Sequence variants of a minibinder against the LytTR-type domain of RcoM 1

The target is the HTH LytTR-type domain of RcoM 1, a heme-containing, CO-sensing transcriptional regulator from Paraburkholderia xenovorans. The site is an exposed strand edge, flanked by acidic and hydrophobic side chains and by the C-terminus of the chain.

Target sequence: IPVYRKNRVILLDLKDIVRFQGDGHYTTIVTRDDRYLSNLSLADLELRLDSSIYLRVHRSHIVSLQYAVELVKLDESVNLVMDDAEQTQVPVSRSRTAQLKELLGV

Starting binder, 84 residues: MIEISKEDLRELHRRLKKREKESGGRDVWVFFIKFKFWVLLKGDKLYVRNPKSGREKILSIKSVLGSKAEKTAKELKNVMEELR

The predicted pose of the binder on its target:
């Protein structure tokens, strides 16, 4: 997948990608060690990615299930902890919780 | 077959403590993908829940260090296997 960093176009191997985060017109692609920018929307990425491996868990987040560490449940909210450098907690929308649990827990 | 080392127990406990602190001391259930169980740390007890059946068991835990850690890890393994 082509990405931008310091005015360079770089091709990332999908296997290295922990998660994608959208914030308006750009997508941040997060690997274990680094972050990259992409012009592809989360909607575009969702259509192109293998949905058995990469799941859109929130309107602003796609995650790789291969890098998921734990789910954290507090009251009504569910967060997914990812194996990136910061061990980011990604919110999971209510509509996506059942699908996520099925993919992780069954 | 579930395998739980004393190092796994220490990491599990460390992560549960971290989540409890982040929540301000509220009950935080954590699903550990490695073991495929929900776990809640509350006081000196682990509440262990099978995600499919909802069956739950409680394990007393007072130390995750030293010789007691290996015994406690074995107890946790047995609880998880019984709940499967």
């Amino acid at each position: 997948i082509p990405v931008y960093r310091k005015n360079r176009v770089i091709l990332l191997d999908l296997k290295d990608i922990v998660r994608f985060q959208g914030d308006g017109h750009y997508t941040t692609i997060v690997t274990r060690d680094d972050r990259y920018l992409s012009n592809l929307s989360l909607a575009d990425l969702e259509l192109r990615l293998d949905s058995s491996i990469y799941l859109r868990v929130h309107r602003s987040h796609i995650v790789s299930l291969q890098y998921a560490v734990e789910l954290v449940k507090l009251d009504e909210s569910v967060n997914l902890v990812m194996d990136d450098a910061e061990q980011t907690q990604v919110p999971v929308s209510r509509s996506r919780t059942a699908q996520l649990k099925e993919l992780l827990g069954v | 077959m579930i395998e739980i080392s004393k190092e796994d127990l220490r990491e599990l406990h460390r992560r549960l403590k971290k989540r409890e602190k982040e929540s301000g001391g509220r009950d935080v259930w954590v699903f550990f993908i490695k073991f495929k169980f929900w776990v809640l740390l509350k006081g000196d007890k682990l509440y262990v829940r099978n995600p499919k059946s909802g069956r739950e068991k409680i394990l007393s835990i007072k130390s995750v260090l030293g010789s007691k850690a290996e015994k406690t890890a074995k107890e946790l393994k047995n609880v998880m296997e019984e709940l499967r």

All structures and binding outcomes here are computational estimates, and none has been measured.

In the starting model, binder W29, F31 and I33 form backbone hydrogen bonds with target K73, L71 and V69, respectively. Binder R15 and R19 form salt bridges with target E70, and binder R26 forms one with target D75. Each mutant is made from, and compared with, the best design so far, called the incumbent.

S23A+V28A alters a first-helix serine resting on target L74 and a loop valine that grazes target V72, K73 and L74. The mutant ranks higher and becomes the incumbent. A23 still rests on L74, A28 remains peripheral, and binder R15 gains a hydrogen bond to target Q87. Alanine may suit both the helix and the neighboring leucine better than serine does, but neither edit is tested alone.

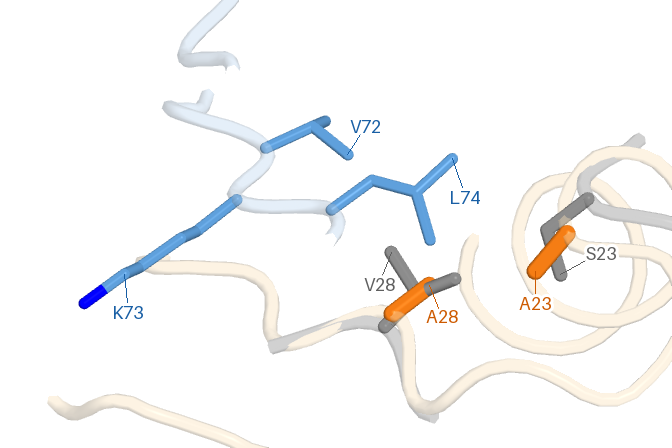
S23A and V28A beside target V72, K73 and L74, with old side chains in gray, new ones in orange and target residues in blue. Only one of the repeated predictions is pictured each time, with dashes for its possible hydrogen bonds; the discussion ignores those that don't recur across predictions.

L9M+F35Y changes a first-helix residue and a loop residue, neither in sustained contact with the target. It scores slightly above the incumbent, and both edits are carried forward. The new side chains also stay out of the interface, so contacts do not explain the small gain.

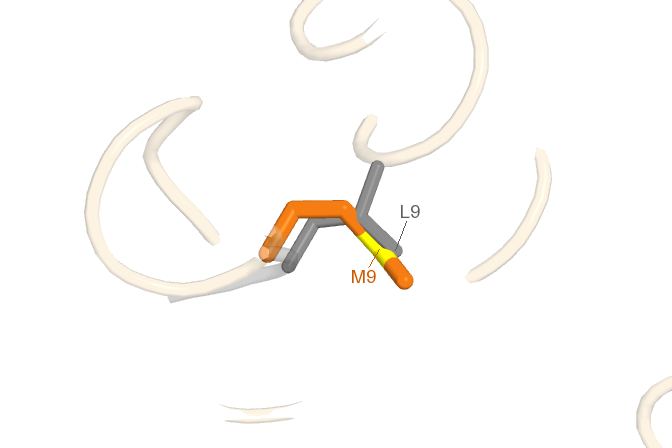
L9M, with no target residue near enough to be shown.

R15T+F31G+F32H replaces the arginine that bonds with target E70 and Q87, along with two first-strand residues: F31, which pairs with target L71 and touches V106, and F32, which lies against E70. The calculation slightly disfavors it, and it is set aside. T15 and H32 make only glancing contacts, while G31 keeps the backbone bond. That bond, together with new packing on target L74, G105 and V106, may cushion the loss of three large side chains.

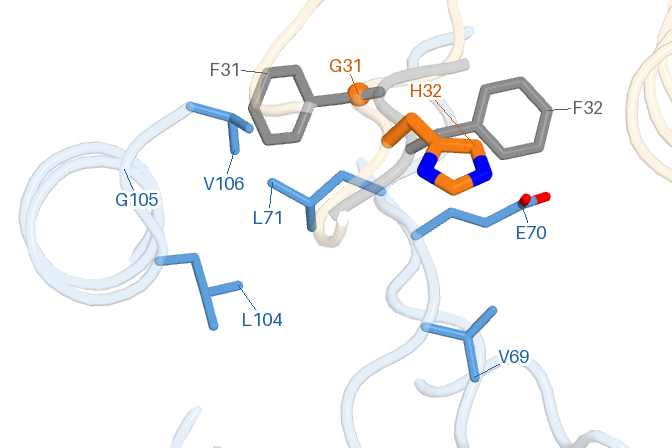
F31G and F32H facing target V69 to L71 and L104 to V106.

R26K+R49K+E82A edits the loop arginine that lies on target L74 and pairs with D75, plus two binder residues outside the interface. The ranking is essentially unchanged, and the incumbent stays. K26 keeps both the packing and the salt bridge, suggesting that either long, positive side chain serves here.

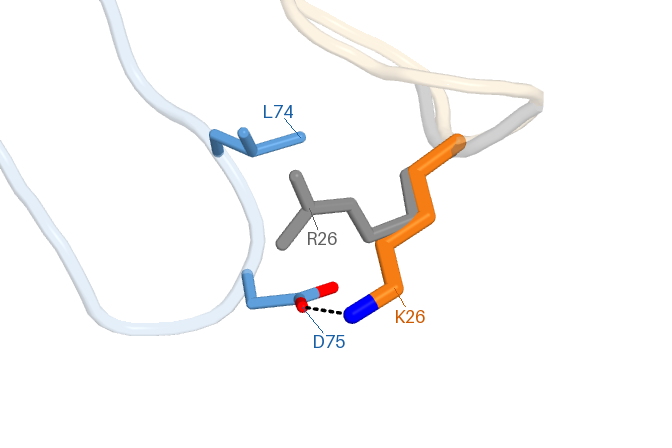
R26K next to target L74 and D75.

R10K+I33P changes a helix residue with no lasting target contact and the loop isoleucine that nestles among target A68, V69, E70 and L104. This mutant scores far below the incumbent and is dropped. No reliable binding arrangement is predicted. Proline lacks an amide hydrogen and restricts the backbone, so it plausibly disrupts the pairing with target V69 as well as the packing, though its effect is not separated from that of R10K.

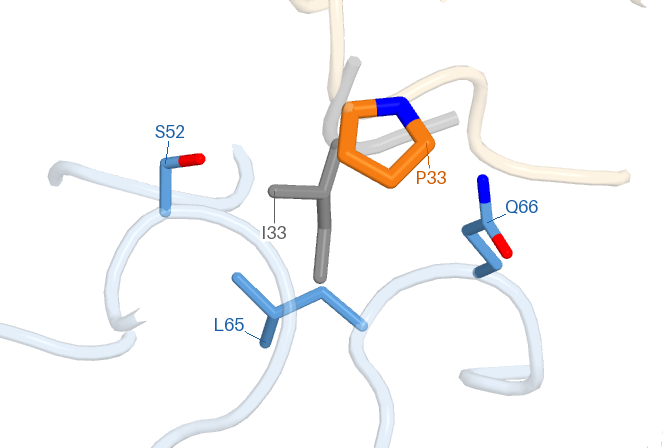
I33P, with the incumbent superposed on the mutant model and target S52, L65 and Q66 drawn.

R14S+R26Y removes a helix arginine that brushes target Q87 and the loop arginine paired with target D75. The mutant is expected to be a weaker binder and is not kept. S14 makes no stable contact, and Y26 lies against target L74 and D75 without a salt bridge. Given that lysine is tolerated, the missing charge at position 26 is a likely cause.

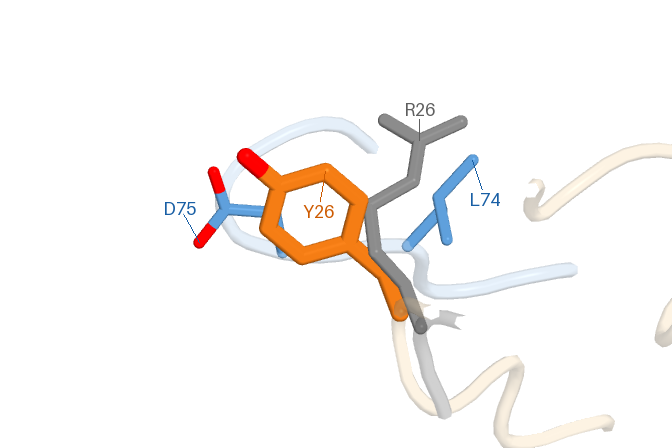
R26Y alongside target L74 and D75.

V30R+F31H alters the middle of the pairing strand, where V30 sits against target E70 and V72, and F31 meets target L71 and V106. It is strongly disfavored by the calculation and discarded. The model cannot place this binder with confidence. Because a mutant with glycine at 31 loses little, suspicion falls on crowding by the long, charged R30, although histidine could carry a penalty of its own.

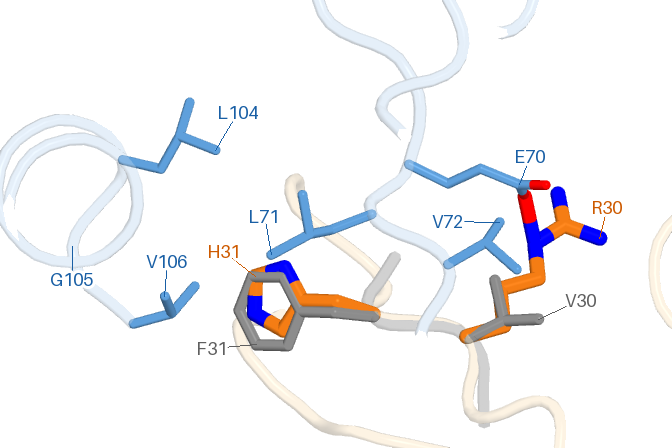
V30R and F31H with target E70 to V72 and L104 to V106.

R19W+F31Y replaces the helix arginine that bridges to target E70 and leans on V72, and adds a hydroxyl to the ring touching target V106. The mutant ranks lower, so the incumbent stands. Y31 preserves the phenylalanine's contacts. W19 packs against target V72 and Q89 but offers E70 only a hydrogen bond. The hydrogen bonds from binder E22 to target Q89 and from binder K36 to the target L104 backbone also disappear. Added aromatic surface apparently does not repay these polar losses.

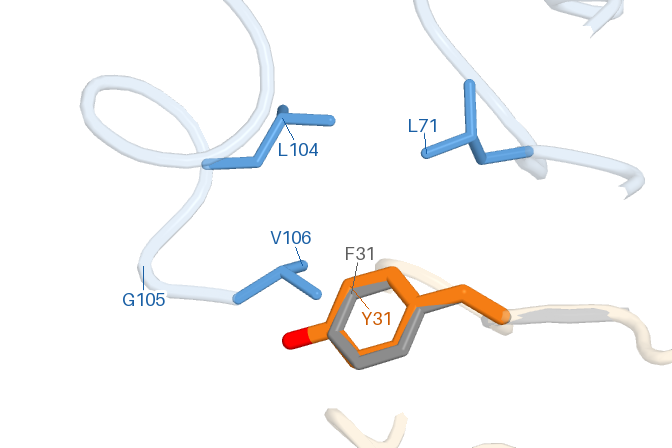
F31Y among target L71, L104, G105 and V106.

R19Y+E22H+W38N changes the same partner of target E70, the helix glutamate bonded to target Q89, and a second-strand tryptophan covering target L71, K73 and V106. Together the edits are expected to hurt, and none is retained. Y19 trades the salt bridge for a hydrogen bond, H22 rests on target L74, and N38 scarcely reaches V106. Binder K36 again loses its bond. Lost charge pairing and reduced hydrophobic cover may both contribute.

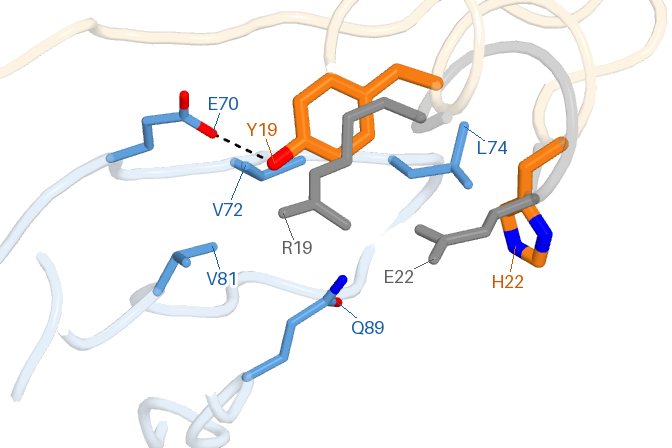
R19Y and E22H opposite target E70, V72, L74, V81 and Q89.

E22Y+K36V replaces the glutamate bonded to target Q89 and the second-strand lysine bonded to the target L104 backbone. It ranks far lower and is rejected. Y22 has no persistent partner, V36 only skims target G105, and binder W38 loses its packing on target L71 and V106. A loosened hold on the target's C-terminus could explain the drop, but the two edits cannot be disentangled.

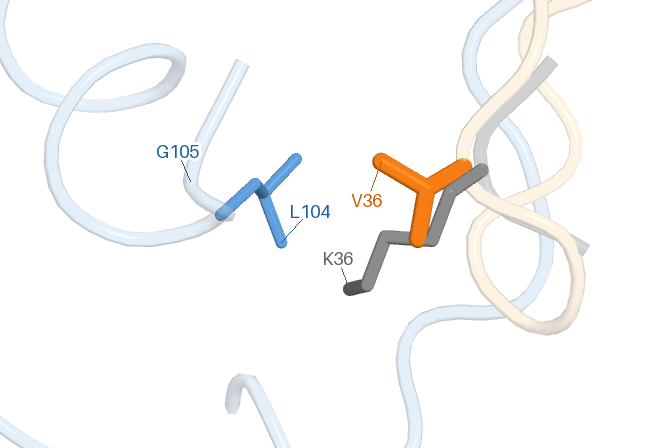
K36V near target L104 and G105.

A28P+E70A edits the loop alanine lightly touching target K73 and L74, and the binder's own E70, a second-helix residue outside the interface. The mutant scores about level with the incumbent, which is kept. P28 makes the same light contacts. Unlike position 33, this position forms no backbone bond with the target, which may be why it accepts proline.

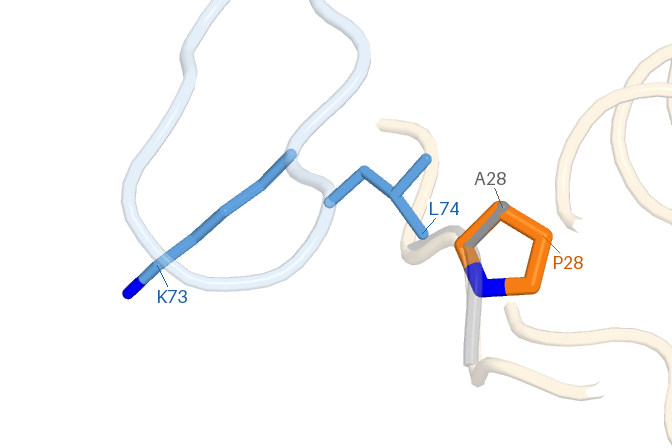
A28P beside target K73 and L74.

R26K+K34R revisits the partner of target L74 and D75 and changes a loop lysine with no regular target contact. The calculation shows no clear preference, and neither edit is adopted. K26 again holds the salt bridge while R34 stays unengaged, consistent with charge being what matters at position 26.

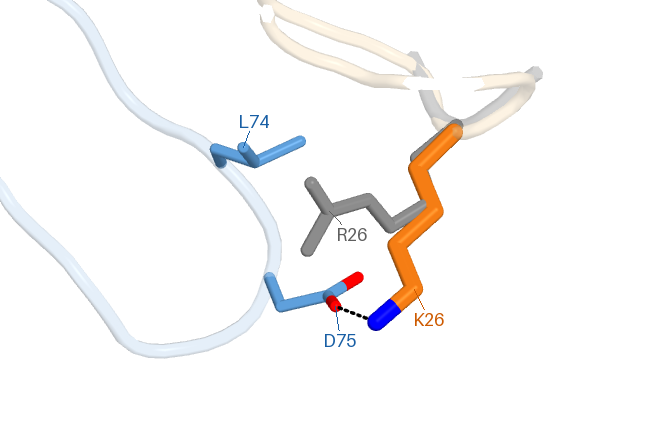
R26K in this mutant, with target L74 and D75.

R15N+R26K combines that same loop substitution with replacement of the helix arginine bonded to target E70 and Q87. It ranks about the same, leaving the incumbent in place. N15 touches and hydrogen-bonds to E70, and K26 pairs with D75. The salt bridge from position 15 thus seems dispensable, perhaps because binder R19 still supplies one.

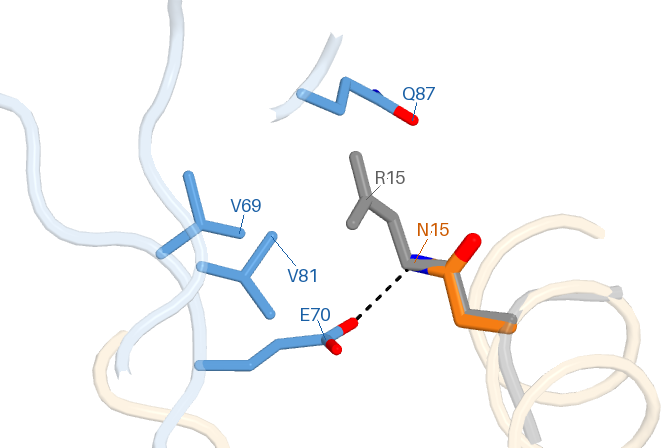
R15N with target V69, E70, V81 and Q87.

F32L+L59M+R84Q shrinks the strand residue lying against target E70 and changes two noncontacting binder residues, in the fourth strand and at the C-terminus. It is slightly favored by the calculation and becomes the incumbent. L32 only grazes target V69 and E70, M59 and Q84 remain outside the interface, and binder W38 loses its packing on target L71. These contacts offer no evident reason for the gain.

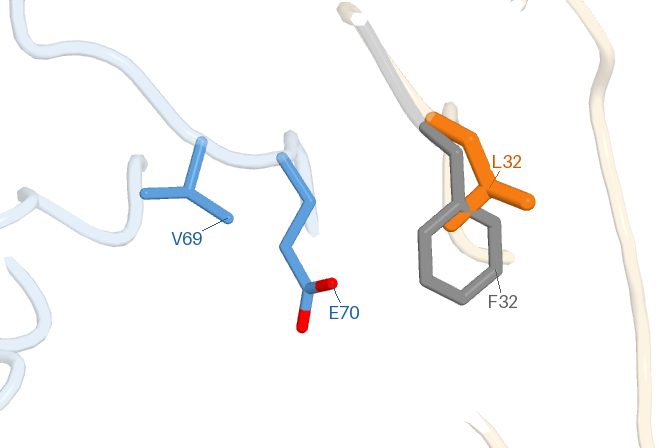
F32L next to target V69 and E70.

The best design overall is S23A+V28A+L9M+F35Y+F32L+L59M+R84Q. It ranks far above the start, and its interface is predicted with confidence.

Final sequence: MIEISKEDMRELHRRLKKREKEAGGRDAWVFLIKYKFWVLLKGDKLYVRNPKSGREKIMSIKSVLGSKAEKTAKELKNVMEELQ

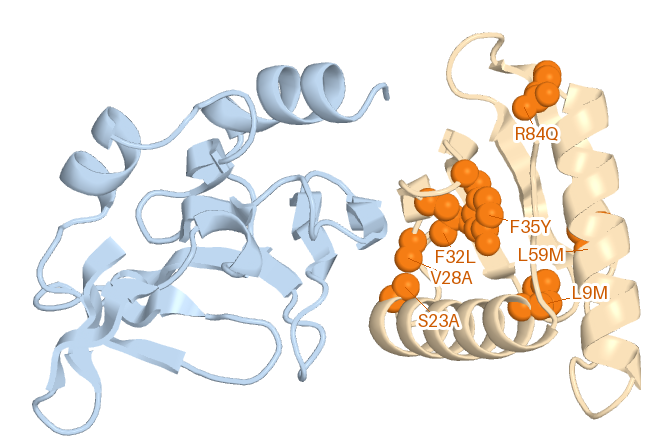
The whole final complex, with the target in pale blue, the binder in pale orange and side chains that differ from the start as orange spheres.

The predictions favor a binder whose backbone at positions 29, 31 and 33 pairs with the target strand from V69 to K73. Around that pairing they favor nonpolar binder side chains: alanine at 23 against target L74, a compact valine at 30, isoleucine at 33, and tryptophan at 38 over target K73 and V106. They also favor positive residues, with arginine at 19 for target E70, arginine or lysine at 26 for target D75, and lysine at 36 for the target L104 backbone. Binder positions 15, 28 and 32 appear more permissive. Since every mutant combines edits, the changes to avoid are inferred: proline at 33, a long charged residue at 30, aromatic replacements at 19, 22 or 26, and short side chains at 36 or 38.